# Mutating a minibinder against a dinitrogenase cofactor biosynthesis domain protein

The target is a dinitrogenase iron-molybdenum cofactor biosynthesis domain-containing protein from the Terrabacteria group.

Target sequence: MPERASEAVLVCLPVGPGRTVGHSWGKAERVALASVRDGAVLTWDERDVGWDRSHDAGTHGSHHARIVRFLREHAVEAVAASHMGPPMEHTLERLGVAVLLGVDGDGEAAAVSAAARVRAGGAPAR

Starting binder: SPDELFDEIMRVDDELRDNYGGEELDEVMEDFFEYWDRYWLRRHYGGYSEEEEEEEEEEFIEAFEEILRRLRRIARKR

Predicted complex (target, then binder):
């Protein structure tokens, strides 16, 4: 029996119509929570998050806290996005969330690529 | 260090969130992320003397330690 070391990886990404990669991370209206295992998306759950409005309406800190709270509440392990501001990228990396940037197009493919970053180093988990 | 304080603050938030959620905890964490993002921007934006960098870092350490004190006050209210 091969070793079954891990469950699926939960990936979060901005999403648009037809499961496409959506707006940049900090201005997303809607995100997908995608469960990925063995190079395949197992589940796809879309949530209205309204980060575009909280980006414009609240303080910088309230916007970031809202995003971090969402990710930790759902135990997100990786994110994918077209773009992300450097302070947020640093925060996520400090929290042990893998960050894949520069993606567009097919959101399921982006989720698979981001999940692969969680596994790619061969490094032990922290 | 500020990075060690970040880790500790996030650990305490996780513990409190499991047993106790609410506006007070959210408010503290919003203030924390305002300081944290400013700290990153200041650290990334170089050009200060060593003395100015040390003074600035001390200001952020003090802010982060106040965040921890606020969190600990919340923890004591259970």
């Amino acid at each position: 029996m091969p070793e079954r070391a891990s469950e699926a990886v939960l990936v979060c990404l901005p999403v648009g119509p037809g499961r496409t990669v959506g707006h940049s991370w900090g201005k997303a209206e809607r995100v997908a929570l995608a469960s990925v295992r063995d190079g395949a998306v197992l589940t796809w759950d879309e949530r209205d998050v309204g980060w575009d409005r909280s980006h414009d309406a609240g303080t910088h800190g309230s916007h970031h806290a809202r995003i971090v709270r969402f990710l930790r509440e759902h135990a997100v392990e990786a994110v994918a996005a077209s773009h992300m501001g450097p302070p947020m990228e640093h925060t996520l990396e400090r929290l042990g969330v893998a960050v894949l940037l520069g993606v567009d197009g097919d959101g399921e493919a982006a989720a698979v690529s981001a999940a692969a970053r969680v596994r790619a180093g061969g490094a032990p988990a922290r | 260090s500020p990075d060690e304080l970040f880790d500790e603050i996030m650990r305490v938030d996780d513990e409190l969130r499991d047993n106790y959620g609410g506006e007070e905890l959210d408010e503290v964490m919003e203030d924390f992320f305002e300081y944290w993002d400013r700290y990153w921007l200041r650290r990334h934006y170089g050009g200060y003397s060593e003395e100015e960098e040390e003074e600035e870092e001390e200001e952020f350490i003090e802010a982060f330690e106040e965040i921890l004190r606020r969190l600990r006050r919340i923890a004591r209210k259970r």

All structures here are computed, so every effect on binding is a prediction rather than a measurement.

## Round 1: Asp37Asn

On the binder's second helix, Asp37 hydrogen-bonds to target His60 and His64 and touches Pro87. What happens with neutral asparagine?

Prediction: Affinity is about unchanged, and the starting design remains the running best. Asn37 keeps only the interaction with His64, suggesting that aspartate's charge and other contacts bring little net benefit.

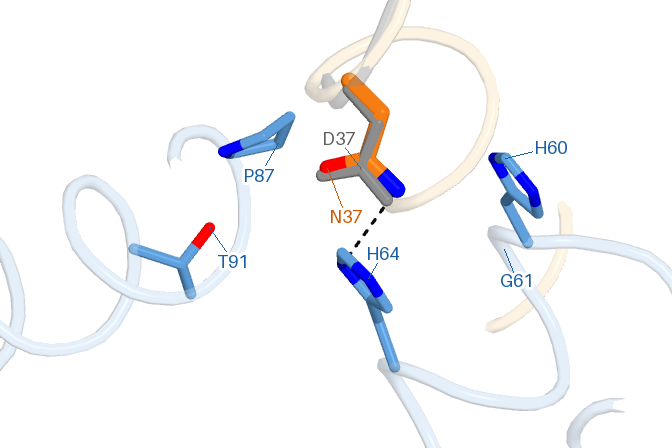
Asp37Asn near target His60, His64 and Pro87, with the old side chain gray, the new one orange and target residues blue. Here and below, any dashes link polar atoms that lie close in one sampled model; only those that persist from model to model count as bonds in the text.

## Round 2: Phe33Leu

Binder Phe33, also on helix 2, lies against target Gly61, His64, Ala65 and Val68. How does the smaller leucine compare?

Prediction: It scores level with the running best and is not kept. Leu33 reaches only Ala65 and Val68. New contacts elsewhere, including a salt bridge from binder Asp13 to target Arg72, may compensate.

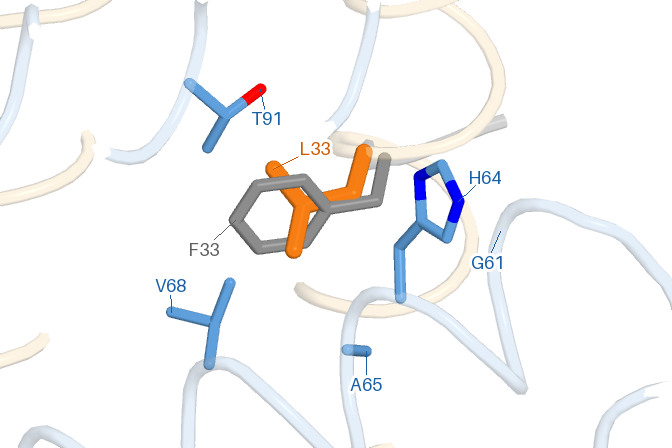
Phe33Leu beside target Gly61, His64, Ala65 and Val68.

## Round 3: Asp37Ile

What if binder Asp37, with its hydrogen bonds to target His60 and His64, becomes nonpolar isoleucine?

Prediction: The variant is expected to be a stronger binder and becomes the running best. Ile37 gives up the hydrogen bonds but still touches both histidines and Pro87. Burying a hydrocarbon here probably costs less than stripping water from aspartate or asparagine.

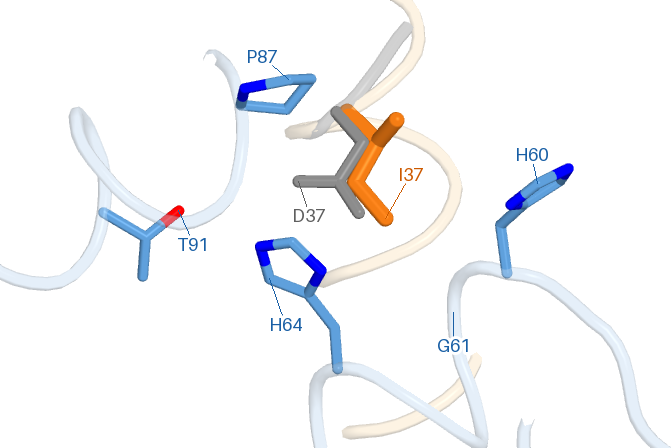
Asp37Ile among target His60, His64 and Pro87.

## Round 4: Trp40Phe

Farther along helix 2, binder Trp40 covers target Pro86, Pro87 and His90. What does a smaller aromatic ring do?

Prediction: Modeled affinity rises, and Phe40 joins Ile37 in the running best. It touches the same residues, so the contacts alone do not explain the gain, though a single ring may fit the prolines more comfortably.

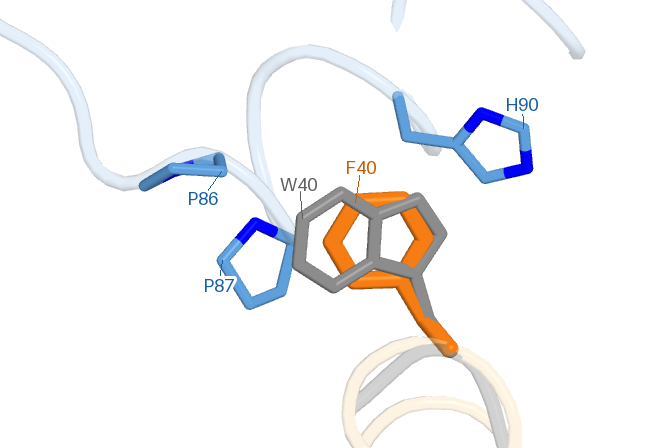
Trp40Phe with target Pro86, Pro87 and His90.

## Round 5: Trp36Gln

Binder Trp36, on helix 2, rests against target His90 and hydrogen-bonds to Thr91. Can glutamine, another hydrogen-bond donor, do this job?

Prediction: The variant is predicted to bind worse and is dropped. Gln36 only grazes both residues. The lost ring surface seems to outweigh gains elsewhere, such as a salt bridge from binder Asp3 to target Arg94.

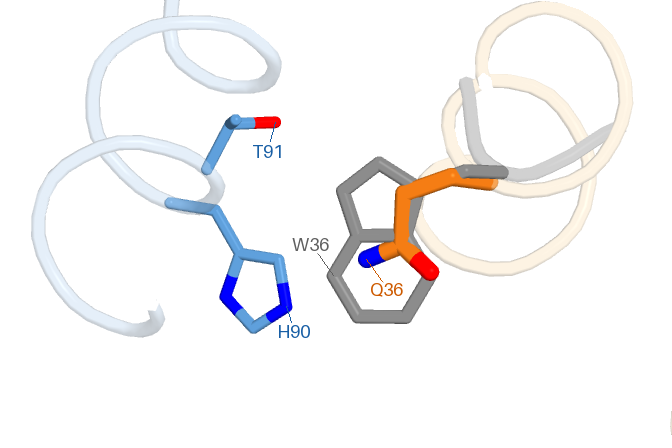
Trp36Gln next to target His90 and Thr91.

## Round 6: Met10Gln

On helix 1, binder Met10 touches target Arg72 and Leu95, and its backbone hydrogen-bonds to Arg72. How does a polar side chain of similar length fare?

Prediction: Computed affinity falls sharply, so Met10 stays. Gln10 still meets Leu95 but loses Arg72. An amide is probably a poor match for leucine and the hydrocarbon stem of arginine.

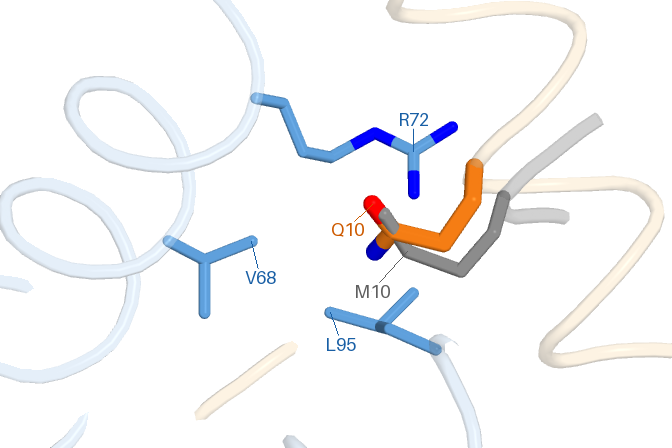
Met10Gln near target Val68, Arg72 and Leu95.

## Round 7: Glu4Asp + Phe6Val + Glu34Asp + Leu41Gly

On binder helix 1, Glu4 brushes target Arg94, and Phe6 lies against Arg94 and Leu95. On helix 2, Glu34 hydrogen-bonds to the backbone of target Gly61, and Leu41 touches Pro87. What if all four shrink?

Prediction: The variant scores far below the running best and is discarded. Asp34 keeps its bond and adds one to target Thr59, but Val6 hardly reaches Arg94, and Asp4 and Gly41 make no lasting contact. Binder Met10 also stops resting against Arg72. Lost nonpolar contact is a plausible cause, though no mutation is isolated.

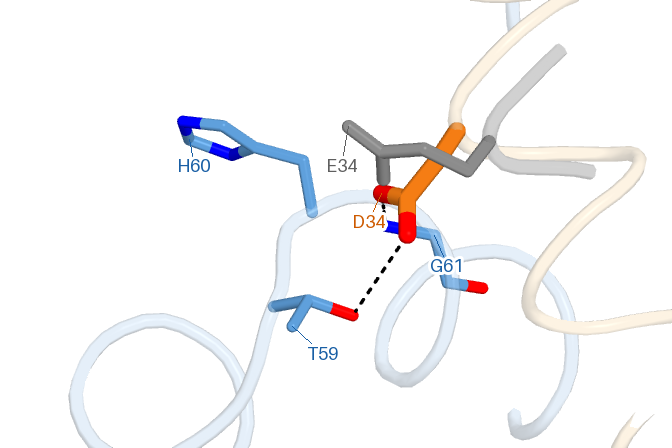
Glu34Asp beside target Thr59, His60 and Gly61.

## Round 8: Phe6Met + Asp14Gln + Glu30Gln + Phe33His

Binder Phe6 touches target Arg94 and Leu95, while Asp14, also on helix 1, forms a salt bridge with Arg72. On helix 2, Glu30 meets target Ser62, and Phe33 covers the patch around Ala65. What comes of replacing them together?

Prediction: By the model, this variant is far less likely to bind, and it is not kept. It cannot be placed reliably on the target, so its contacts are unknown. Removing a salt bridge while making position 33 more polar may contribute.

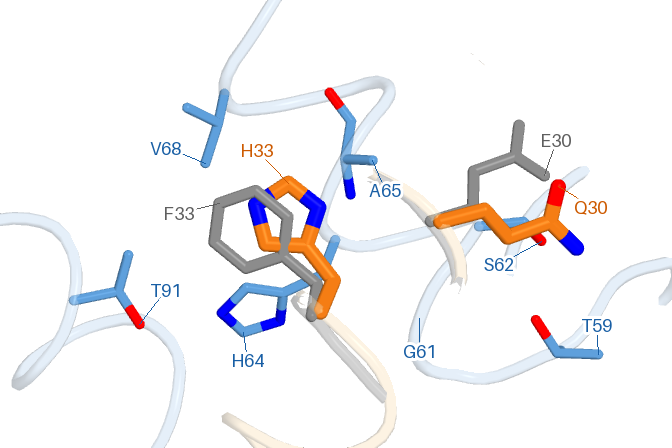
Phe33His + Glu30Gln, laid onto the earlier design's pose, near target Ser62, His64, Ala65 and Val68.

## Round 9: Met10Ile

Binder Met10 sits against target Arg72 and Leu95. How does branched isoleucine do there?

Prediction: Expected affinity holds steady, and the running best keeps Met10. Ile10 touches both residues without the backbone hydrogen bond. Set beside glutamine's result, this suggests that nonpolar contact matters more than that bond.

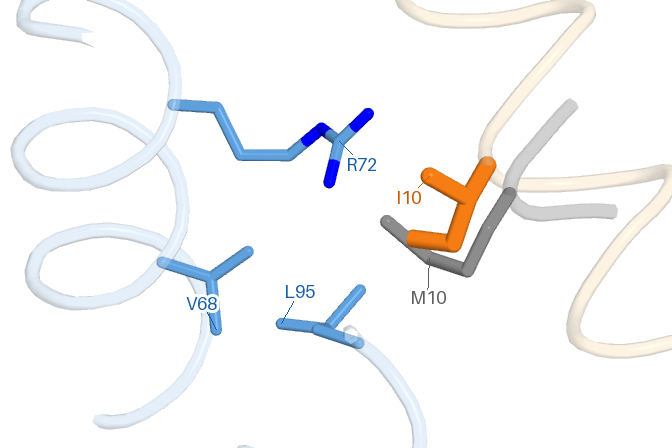
Met10Ile with target Val68, Arg72 and Leu95.

## Round 10: Trp36Ile

What if binder Trp36, the partner of target His90 and Thr91, gives way to a smaller, purely nonpolar side chain?

Prediction: This is expected to be a much weaker binder, so Trp36 stays. Ile36 only skims Thr91, and target Pro86 now touches binder His44 instead of Phe40. Hydrophobicity alone apparently cannot replace tryptophan's reach and hydrogen bond.

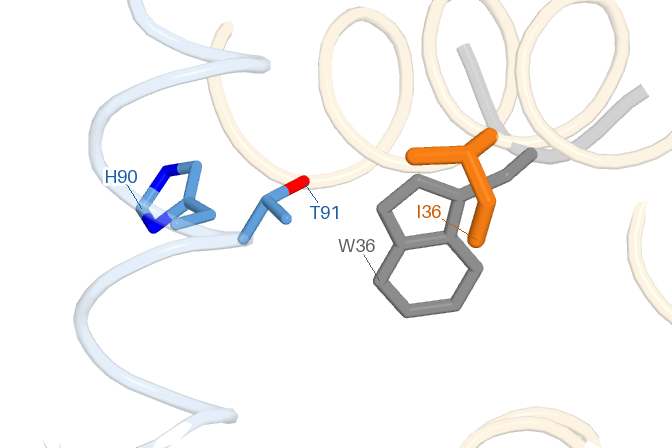
Trp36Ile near target His90 and Thr91.

## Round 11: Leu41Glu

Binder Leu41 leans on target Pro87. What does a negative charge do here?

Prediction: The variant scores about even with the running best and is not adopted. Glu41 makes only faint contact with Pro87, which suggests that leucine's contact contributes little.

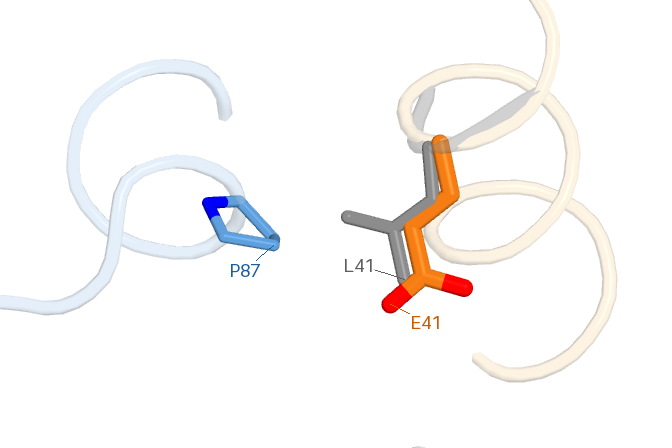
Leu41Glu beside target Pro87.

## Round 12: Tyr20Leu + Ile37Asp + Phe40Tyr + Glu57Asp

Binder Ile37 touches target His60, His64 and Pro87, and Phe40 covers Pro86, Pro87 and His90. Tyr20, in a binder loop, and Glu57, on helix 3, have no stable target partners. How does changing all four play out?

Prediction: The variant is predicted to bind far worse and is dropped. Asp37 regains its histidine hydrogen bonds, Tyr40 keeps phenylalanine's partners, and Leu20 and Asp57 stay off the target. Undoing round 3 probably accounts for some of the loss, but the other mutations may share in it.

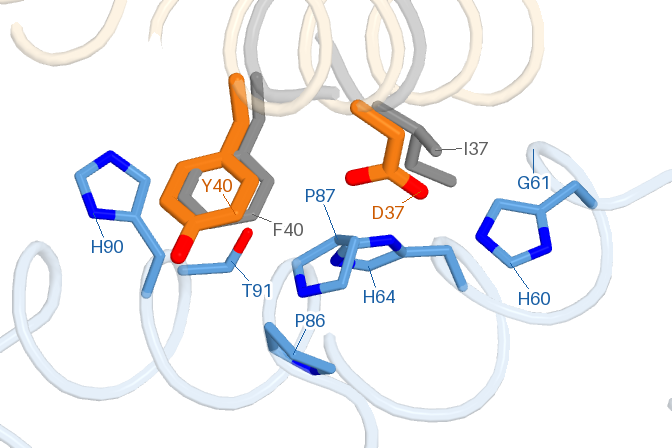
Ile37Asp + Phe40Tyr among target His60, His64, Pro86, Pro87 and His90.

## Round 13: Glu30Gln + Glu34Asp + Ile37Arg + Leu41Ile

Along binder helix 2, Glu30 meets target Ser62, Glu34 bonds to Gly61, Ile37 touches His60, His64 and Pro87, and Leu41 also reaches Pro87. What happens when this whole stripe changes?

Prediction: Modeled affinity falls steeply, and the running best stands. Gln30 adds contact with Gly61 and Asp34 a bond to target Thr59, but Arg37 loses His64 and Ile41 scarcely reaches Pro87. A long, charged residue where isoleucine is favored is one suspect, although it is not tested alone.

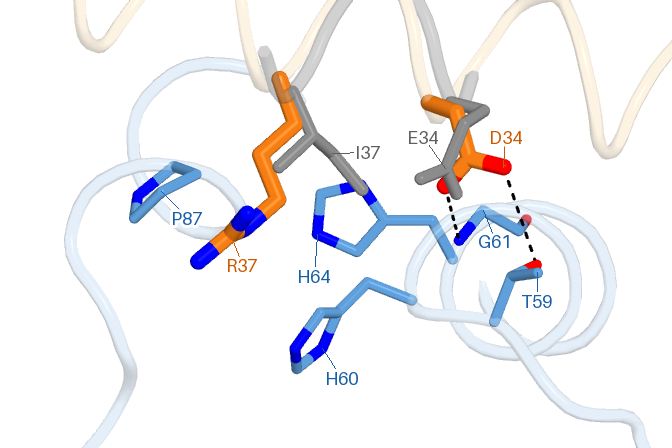
Ile37Arg + Glu34Asp near target Thr59, His60, Gly61, His64 and Pro87.

## Round 14: Phe6Asp + Met10Leu + Glu30Ile + Phe33Ser

Binder Phe6 and Met10 both touch target Leu95, Glu30 meets Ser62, and Phe33 spans Gly61, His64, Ala65 and Val68. What if both aromatics turn small and polar while the other two become branched hydrocarbons?

Prediction: The variant scores far below the running best and is set aside. The model finds no dependable bound arrangement, leaving no contacts to interpret. Losing both rings plausibly removes too much nonpolar surface.

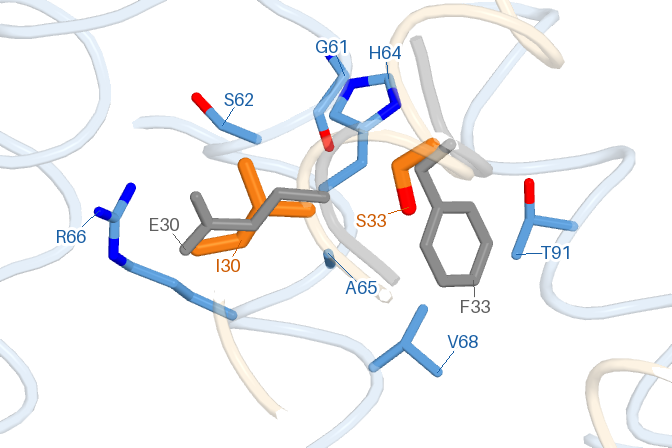
Phe33Ser + Glu30Ile with target Gly61, Ser62, His64, Ala65 and Val68.

## Round 15: Asp3Glu

Near the start of helix 1, binder Asp3 touches target Arg94. Does a longer acid make a difference?

Prediction: Binding is expected to be much the same, so the mutation is not kept. Glu3 offers the same charge to the same partner, which may be why little changes.

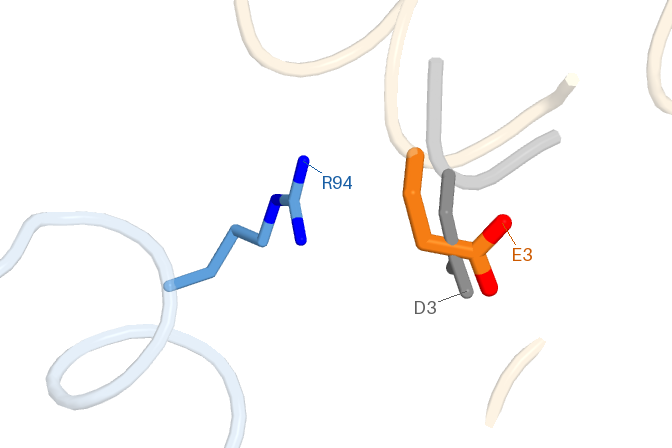
Asp3Glu next to target Arg94.

## Round 16: Trp36Glu

Binder Trp36 lies against target His90 and bonds to Thr91. How does an acid fare beside these polar residues?

Prediction: The variant is less likely to bind, by the model, and Trp36 remains. Glu36 hydrogen-bonds to His90 but loses Thr91. That bond seems a poor trade for a broad ring.

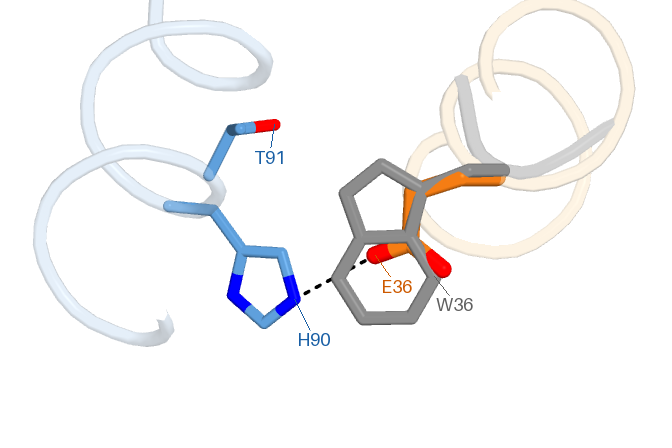
Trp36Glu beside target His90 and Thr91.

## Round 17: Asp3Tyr + Met10Ile + Glu30Gly + Arg76Ala

Binder Asp3 touches target Arg94, Met10 meets Arg72 and Leu95, and Glu30 meets Ser62. Arg76, on binder helix 3, has no lasting target contact. What do these mutations do together?

Prediction: The variant is predicted to bind better, and all four mutations enter the running best. Tyr3 keeps Arg94 and also reaches target His90, forming a hydrogen bond. Ile10 touches methionine's partners, Gly30 lightly brushes target Gly61, Ser62 and Ala65, and Ala76 stays clear.

Tyrosine's added contact is a possible explanation, since Met10Ile alone makes little difference, but no single mutation can be credited.

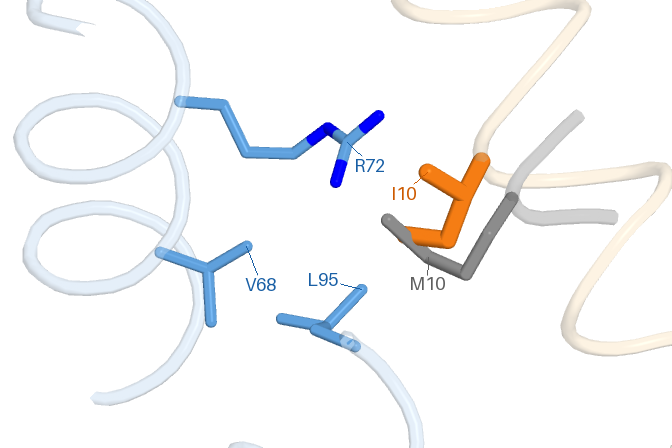
Met10Ile near target Val68, Arg72 and Leu95.

## Round 18: Phe33Asn

Binder Phe33 covers target Gly61, His64, Ala65 and Val68. What does a small amide do in its place?

Prediction: The variant is expected to be a far weaker binder, so Phe33 stays. Its position on the target becomes uncertain. Since leucine is tolerated in round 2, this patch probably needs nonpolar bulk more than an aromatic ring as such.

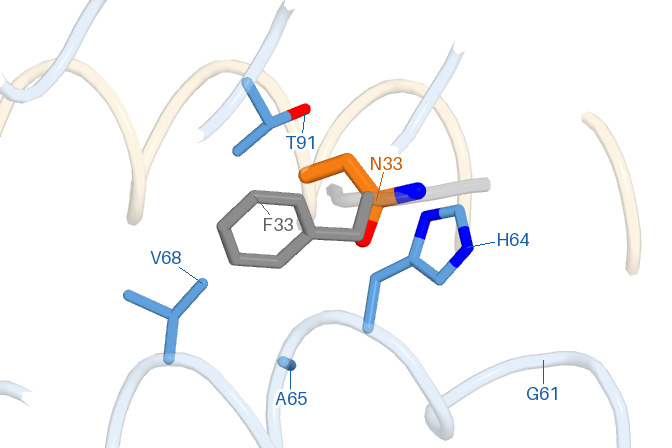
Phe33Asn among target Gly61, His64, Ala65 and Val68.

## Round 19: Arg17Tyr

On helix 1, binder Arg17 lies against target Arg69, bringing two positive charges close. What if it becomes neutral tyrosine?

Prediction: Computed affinity hardly moves, and the running best is unchanged. Tyr17 still touches Arg69, which gains a salt bridge to binder Asp13. The like charges may cost little to begin with.

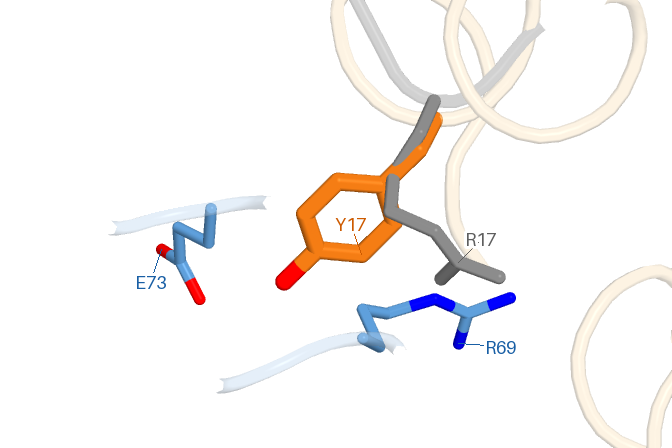
Arg17Tyr with target Arg69 and Glu73.

## The final design

The overall best comes from round 17 and is predicted to bind far better than the start, with a confidently modeled interface. It carries Asp3Tyr + Met10Ile + Glu30Gly + Asp37Ile + Trp40Phe + Arg76Ala.

Final binder: SPYELFDEIIRVDDELRDNYGGEELDEVMGDFFEYWIRYFLRRHYGGYSEEEEEEEEEEFIEAFEEILRRLRRIAAKR

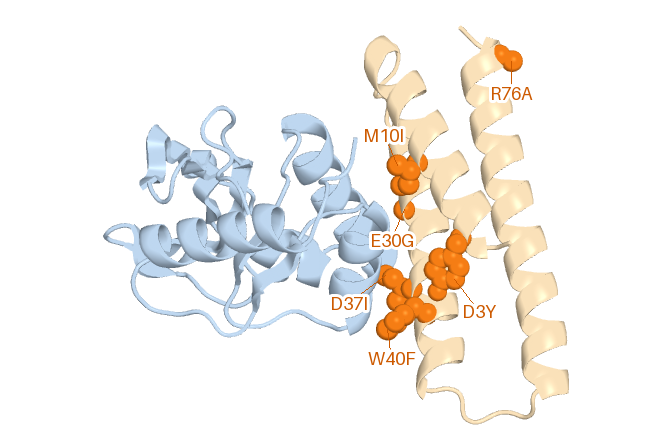
The final complex, with the target pale blue, the binder pale orange and side chains that differ from the start as orange spheres.

## What this target wants from a binder

The predictions favor a largely nonpolar face on binder helix 2. Position 33 takes phenylalanine or leucine against target Ala65 and Val68. Position 36 prefers tryptophan, against target His90 and Thr91, to every replacement tried. Isoleucine at 37 suits target His60, His64 and Pro87, and phenylalanine at 40 is favored over tryptophan beside the prolines.

On helix 1, the model favors methionine or isoleucine at 10, against target Arg72 and Leu95. Binder Tyr3 and Phe6 add aromatic contact around target Arg94, and binder Asp7, Asp14 and, on helix 2, Asp26 pair with target Arg94, Arg72 and Arg69 respectively, though the separate worth of these contacts is untested. Positions 17 and 41 look more forgiving.

The predictions argue against polar side chains at 10 and 33, smaller residues at 36 and charge at 37. They also discourage giving up close nonpolar contact just to gain a hydrogen bond.